The target was an ABM domain-containing protein from leotiomyceta, possibly a single domain of it.

Target sequence: MGSTVTQIHYLTIPEDKHLTDVNSDAGKTWAKALDVLEAQSGFHRLYWGRSPEDETKVQLHVVRDTLAQHKGFLSSADYSKFKTLLEPLLPSSSTTSSDFLVRHAHIRDFTPDPQALARGAPVTGTAIYVSTSAAWHEGAWPLWTHVVRHVDGCLGCTGGSVEETVDGRDGCYIVYVGWESIGHHDNYHHTEHFAKNRIILSKGNEGWREYGHVRFEGSREGPRSLRSRGKEKL

Starting nanobody, numbered sequentially along the chain: EVQLQESGGGLVQAGGSLRLSCAASGSTVKNNDLGWYRQAPGKQREVVAVINKKGIASYVDSVKGRFTISRDNAKNTVYLQMNSLKPEDTAVYYCNVFGYGKKTKPEWGKGTLVTVSS

Backbone model:
Amino acid sequence: MGSTVTQIHYLTIPEDKHLTDVNSDAGKTWAKALDVLEAQSGFHRLYWGRSPEDETKVQLHVVRDTLAQHKGFLSSADYSKFKTLLEPLLPSSSTTSSDFLVRHAHIRDFTPDPQALARGAPVTGTAIYVSTSAAWHEGAWPLWTHVVRHVDGCLGCTGGSVEETVDGRDGCYIVYVGWESIGHHDNYHHTEHFAKNRIILSKGNEGWREYGHVRFEGSREGPRSLRSRGKEKL
Amino acid sequence: EVQLQESGGGLVQAGGSLRLSCAASGSTVKNNDLGWYRQAPGKQREVVAVINKKGIASYVDSVKGRFTISRDNAKNTVYLQMNSLKPEDTAVYYCNVFGYGKKTKPEWGKGTLVTVSS
């Protein structure tokens, strides 16, 4: 199986829109929008969650076979349908906005069976490194693998290259780390181990952007995701 | 907004020493990690040393044992003591303010030139 591509929609949806409540108007509206995404070709899985730092910020991740399938969707009538279905969920101050921030990332697992990205972790930490080079990748990979082995509360790491610019910079690389809590993540940043090793993350890049967390609240798994992970139900 | 001003560079013979200073203004940096970078002629800027808010430092291999980063939070200042200087240490040196928080988007100052003659 080749690599898949994750399309990330960054949405602003008021906290009082209870997306997980399938009996509410908001939950029914959300479910219909997700149906559009699930029906598109190459679908593997989708998952979404809110940022605990700003609960109006929703990340919706959609995994498909190829970048071309994602781009085809963005230019399709079905994308227009998807956006129209979401309008009741958007803030009144953005009722004229029809385009969301969308990014495409080539996500892979850094550790075995990571729980980030709606696979069990109560919270997922994230950041986007900009202007990354081979030196960053060569240094960072062993550190991310090593971090998991020595860090209380870390539940695995995943990430990958980002197609789009971030803060006007190319060469972007997004990371996702599963944590038992935000406190475990914050505590690690104050350890002597992190302090002695963080210089490796400073090589070959221009820092990170959009550091924060997501509490992933729901997901849908398609047959392609189950087959590719050897978990197809009969 | 943090503004950074480097000083203390100059011409020195190989084997000599220099002490660089970087004064931060516009806000306090006591809760940030701090670092030094350098850019040799025709090369990309590279990290040299970092120090966290508790004073724990780390260095790239090429300077370990020769360079020492330190900080004085009362003066809002980070230092780089450079000993046993080599011609390959010739570069413009810049300081930087890091965070483990929301972003690391520092603005670079003009830097301070260090020239190490053979």

All structures and outcomes here were computed rather than measured, so every statement about binding is a prediction.

The first variant was S58I, in CDR2, where the serine lay against the target's helical residues K196 and I199. Predicted binding was sharply reduced. No reliable pose emerged, so there were no new contacts to inspect. Isoleucine might seem a natural partner for I199, but its branched side chain may have been too bulky this close to the helix.

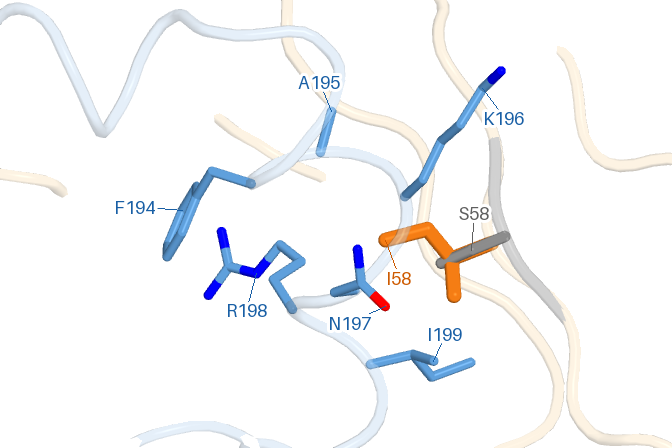
S58I laid onto the earlier pose near target K196 and I199, with the old side chain gray, the new one orange and target residues blue. Dashes in these pictures mark polar contacts in a single prediction; some don't hold up in repeat predictions, and the text doesn't count them.

K103S replaced a CDR3 lysine that only grazed the target's W208. The predicted effect was strongly positive, and this variant became the baseline. The serine settled against target R209 and hydrogen-bonded to the backbone of E210. Removing a long, positively charged side chain from beside an arginine probably let the loop sit closer to the target's strand.

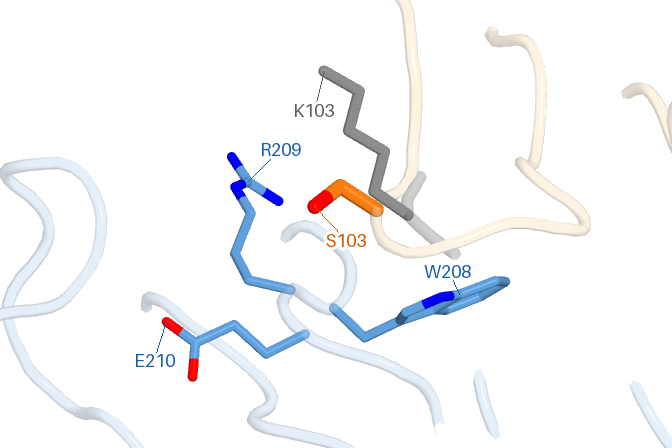
K103S with target W208, R209 and E210.

Next came N52V, at a CDR2 asparagine in glancing contact with target A195. It came out behind in the prediction. The valine made firmer contact with A195, and binder F98 reached target S202, while binder V50 lost touch with R198. These small shifts did not clearly explain the result, though the asparagine's polar group may have helped shape the loop.

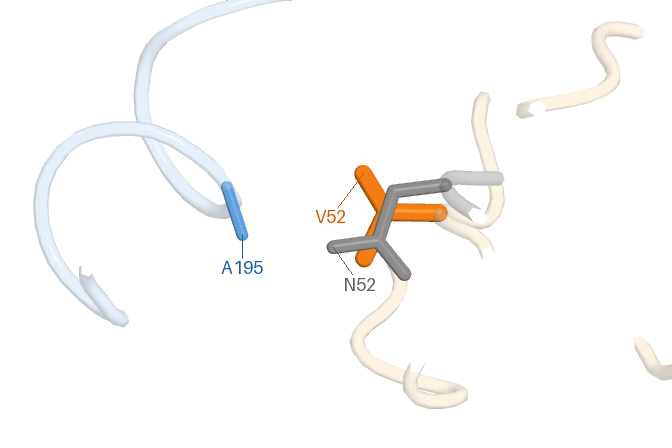
N52V beside target A195.

L34M/F98L combined a swap in CDR1, where the leucine had no lasting contact with the target, and one in CDR3, where the phenylalanine rested on target R198. Predicted binding was improved, and both swaps joined the baseline. M34 likewise stayed off the target, L98 kept the contact with R198, and binder V50 lost its own contact with that arginine. A better fit around R198 or better internal packing could account for the gain, but neither swap was tested alone.

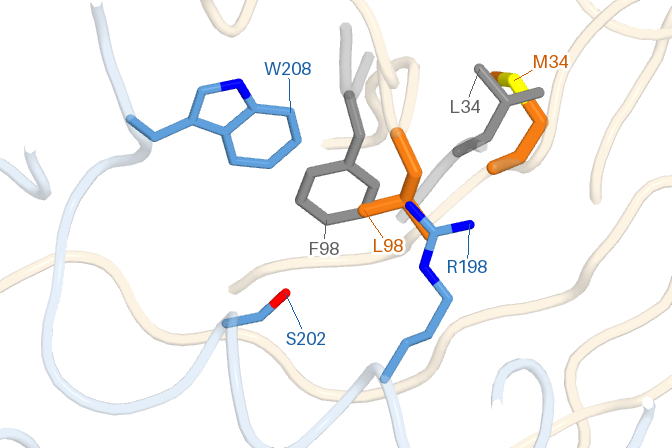
L34M/F98L with target R198, S202 and W208.

In D33Y/G101F, the CDR1 aspartate had formed a salt bridge with target R198, and the CDR3 glycine had just brushed target W208. This variant fell far behind in the prediction, and the complex could not be modelled with confidence. Tyrosine could not supply the charge that paired with R198, and phenylalanine may have crowded or stiffened the loop. Either could have been responsible.

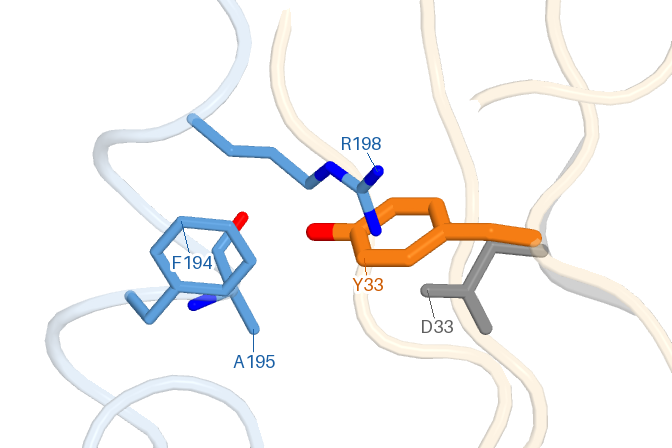
D33Y laid onto the earlier pose, with target F194, A195 and R198.

T104D altered a CDR3 threonine that lay across target G207 and W208, hydrogen-bonding to the W208 backbone through both its main chain and its hydroxyl. Predicted binding was essentially unchanged, so the baseline kept threonine. The aspartate preserved the packing and main-chain pairing, and the hydroxyl's bond gave way to one from the binder's backbone to target R209. Binder G99 also gained a backbone bond to R198, and binder P106 met E206. The hydroxyl appeared dispensable as long as the backbones stayed paired.

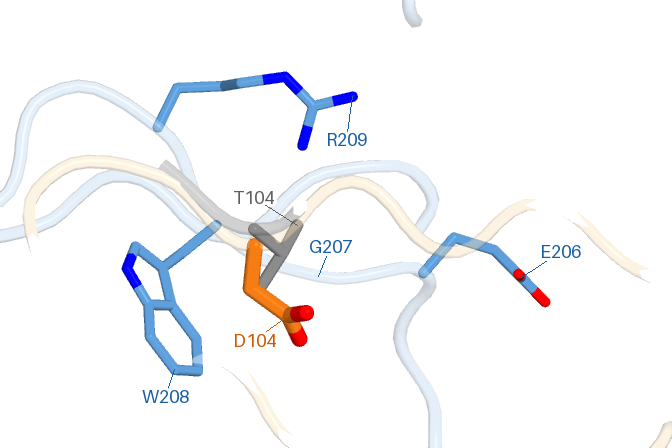
T104D along target E206, G207, W208 and R209.

Back in CDR2, I56E replaced an isoleucine that leaned on target E192 and A195. The predicted effect was strongly negative, with no trustworthy pose. The swap would have removed a hydrophobic contact and put a carboxylate beside E192, so lost packing and charge repulsion were both plausible causes.

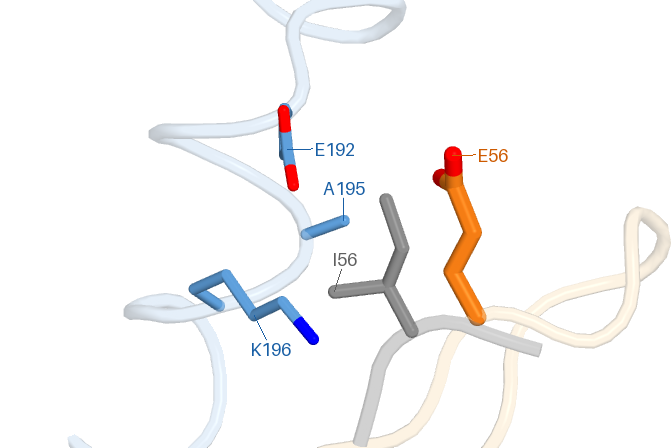
I56E with target E192, A195 and K196.

Y100I/S103Y changed two CDR3 residues: a tyrosine that by then made no persistent target contact, and the serine that touched target R209 and bonded to the E210 backbone. Predicted binding dropped steeply. I100 only skimmed target W208, and Y103 found no stable partner. The main-chain bonds from binder K102 to target E210 and Y211, and from binder T104 to W208, disappeared. A large ring at 103 may have pried the loop away, although I100 could have contributed.

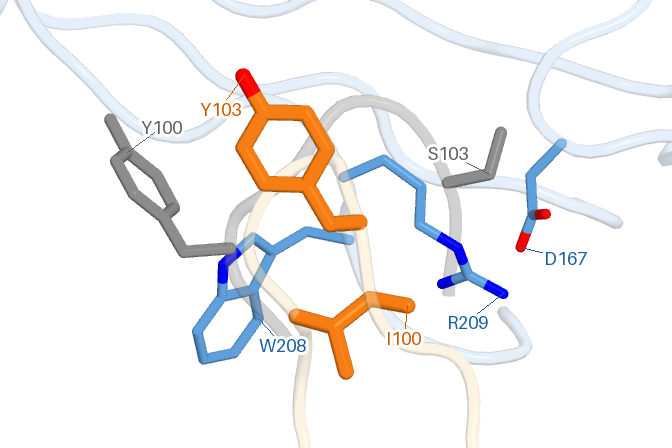
Y100I/S103Y with target D167, W208 and R209, the old binder laid onto the new pose.

Y59S/S103W replaced the same serine, along with a CDR2 tyrosine in marginal contact with target I199. The prediction put it far behind the baseline. S59 remained marginal, W103 touched target W208 and R209 only lightly, and binder K102 and T104 again lost their main-chain pairing. Seeing the same disruption with different accompanying swaps pointed toward bulk at 103 as the cause, without isolating it.

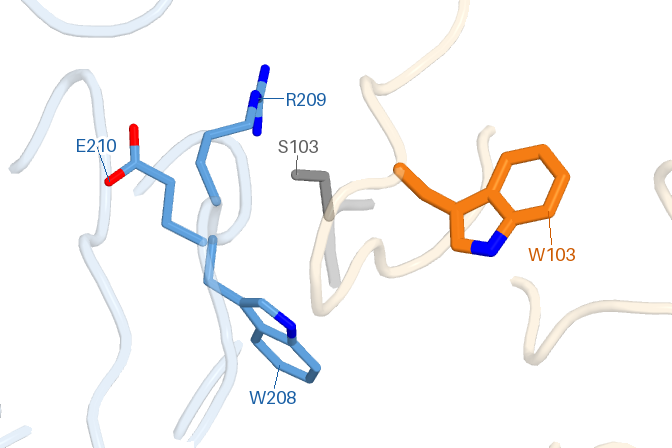
S103W with target W208, R209 and E210.

K102G removed the side chain of a CDR3 lysine whose backbone paired with target E210 and Y211. Predicted binding was reduced. The glycine kept only a faint contact with target W208, binder S103 left R209, and binder T104 lost its bonds to W208. Glycine can make the same main-chain bonds as lysine, so its extra flexibility may have made the paired conformation harder to hold.

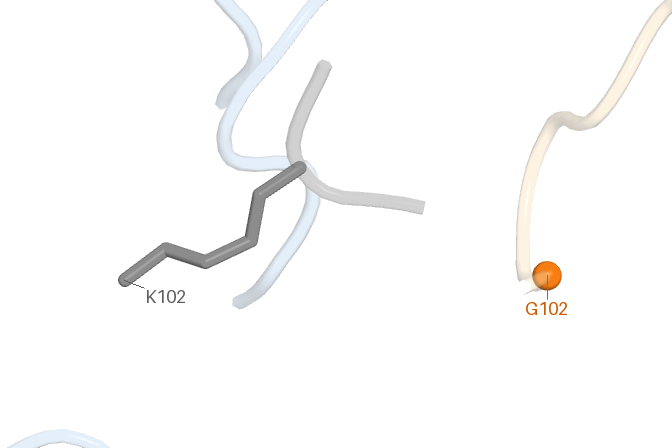
K102G with the old binder laid onto the new pose and no target residue close enough to be drawn.

G99R/Y100S involved a CDR3 glycine that grazed target W208 and the neighboring tyrosine, which had no regular partner. The predicted effect was large and negative. Both new residues made only fleeting contacts with target R198 and W208, and S100 also with H189. An arginine near R198 could have brought repulsion and crowding, or the tyrosine may have supported the loop, as the earlier variant lacking it had also fared poorly.

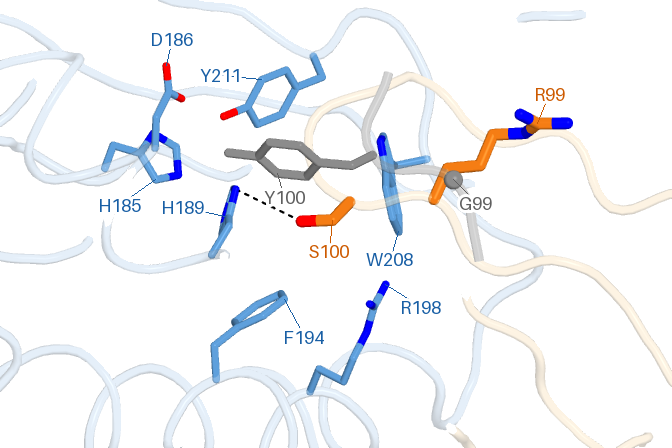
G99R/Y100S with target residues including H189, R198 and W208.

G101R returned to the other CDR3 glycine that brushed target W208, this time alone. It came out behind in the prediction. The arginine lay against target Y211, and the strand pairing shifted: binder L98 bonded to the W208 backbone, and binder Y100 to those of W208 and E210. Meanwhile binder K102 lost its bond to Y211, S103 its contact with R209, and T104 its pairing with W208. A side chain at 101 apparently pushed the loop into a less favorable register.

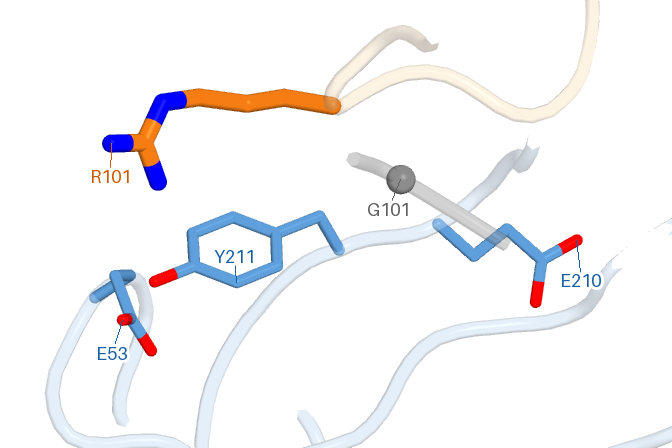
G101R with target E53, E210 and Y211, the old binder laid onto the new pose.

T104W revisited the threonine that covered target G207 and W208 and bonded to the W208 backbone. Predicted binding was improved, making this the new baseline. The tryptophan kept the packing and main-chain pairing and added a backbone bond to target R209, while binder G99 bonded to R198 and binder P106 met E206. The same additions had appeared with aspartate without benefit, so the gain more likely came from the broad indole covering the surface by G207, which has no side chain to get in the way.

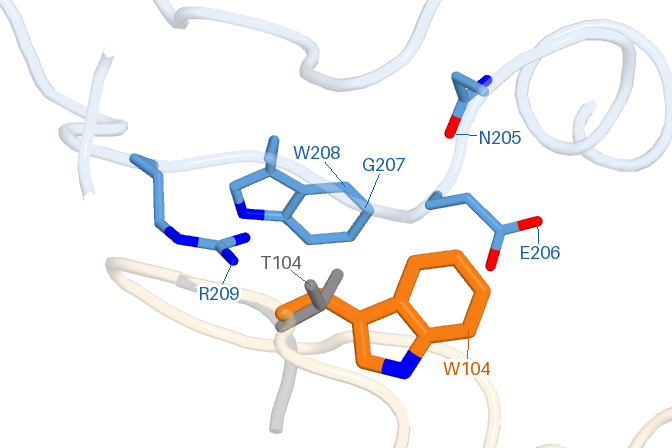
T104W with target N205, E206, G207, W208 and R209.

S58Y/Y59F changed the CDR2 serine, which now hydrogen-bonded to the backbone of target K196, and the tyrosine that lightly touched target I199. Predicted binding was greatly reduced. Y58 pressed against target A195 and K196 without that bond, and F59 made no consistent contact. Binder P106 gained contact with G207, but binder I56 lost its hold on E192 and A195. Together with S58I, this suggested that a larger residue at 58 displaced CDR2, though F59 may have played a part.

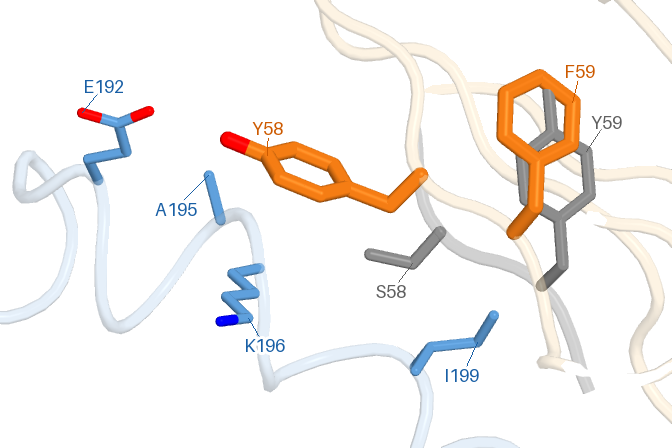
S58Y/Y59F with target E192, A195, K196 and I199.

The best design overall carried L34M/F98L/K103S/T104W. It had a confidently modelled interface and came out far ahead of the starting nanobody in the prediction.

Final sequence: EVQLQESGGGLVQAGGSLRLSCAASGSTVKNNDMGWYRQAPGKQREVVAVINKKGIASYVDSVKGRFTISRDNAKNTVYLQMNSLKPEDTAVYYCNVLGYGKSWKPEWGKGTLVTVSS

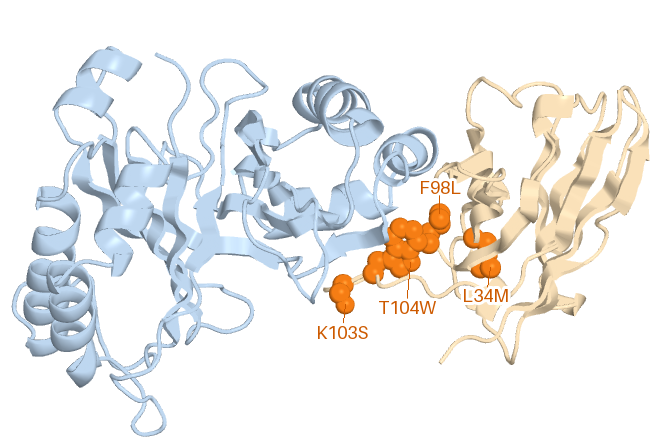
The final complex, with the target pale blue, the binder pale orange and side chains that differ from the start shown as orange spheres.

The predictions favored a binder that engaged both the target's helix from E192 to S202 and its strand and adjoining loop from E206 to Y211. Against the helix, that meant hydrophobic I56 on E192 and A195, a small polar S58 at the K196 backbone, and asparagine rather than valine at 52. Binder V47 and V50 covered target I199, while acidic D33 and nonpolar L98 met target R198.

Along the strand, the predictions favored keeping the main chains of binder residues 102 and 104 paired with target E210, Y211 and W208. The preferred loop had glycines at 99 and 101, a small serine at 103 beside target R209, a large aromatic at 104 over G207 and W208, and K105 in a salt bridge with target D167. The changes to avoid were bulk at binder positions 58, 101 or 103, glycine at 102 and negative charge at 56. Losing D33 or Y100 and placing arginine at 99 also looked risky, though each was tested only alongside another swap.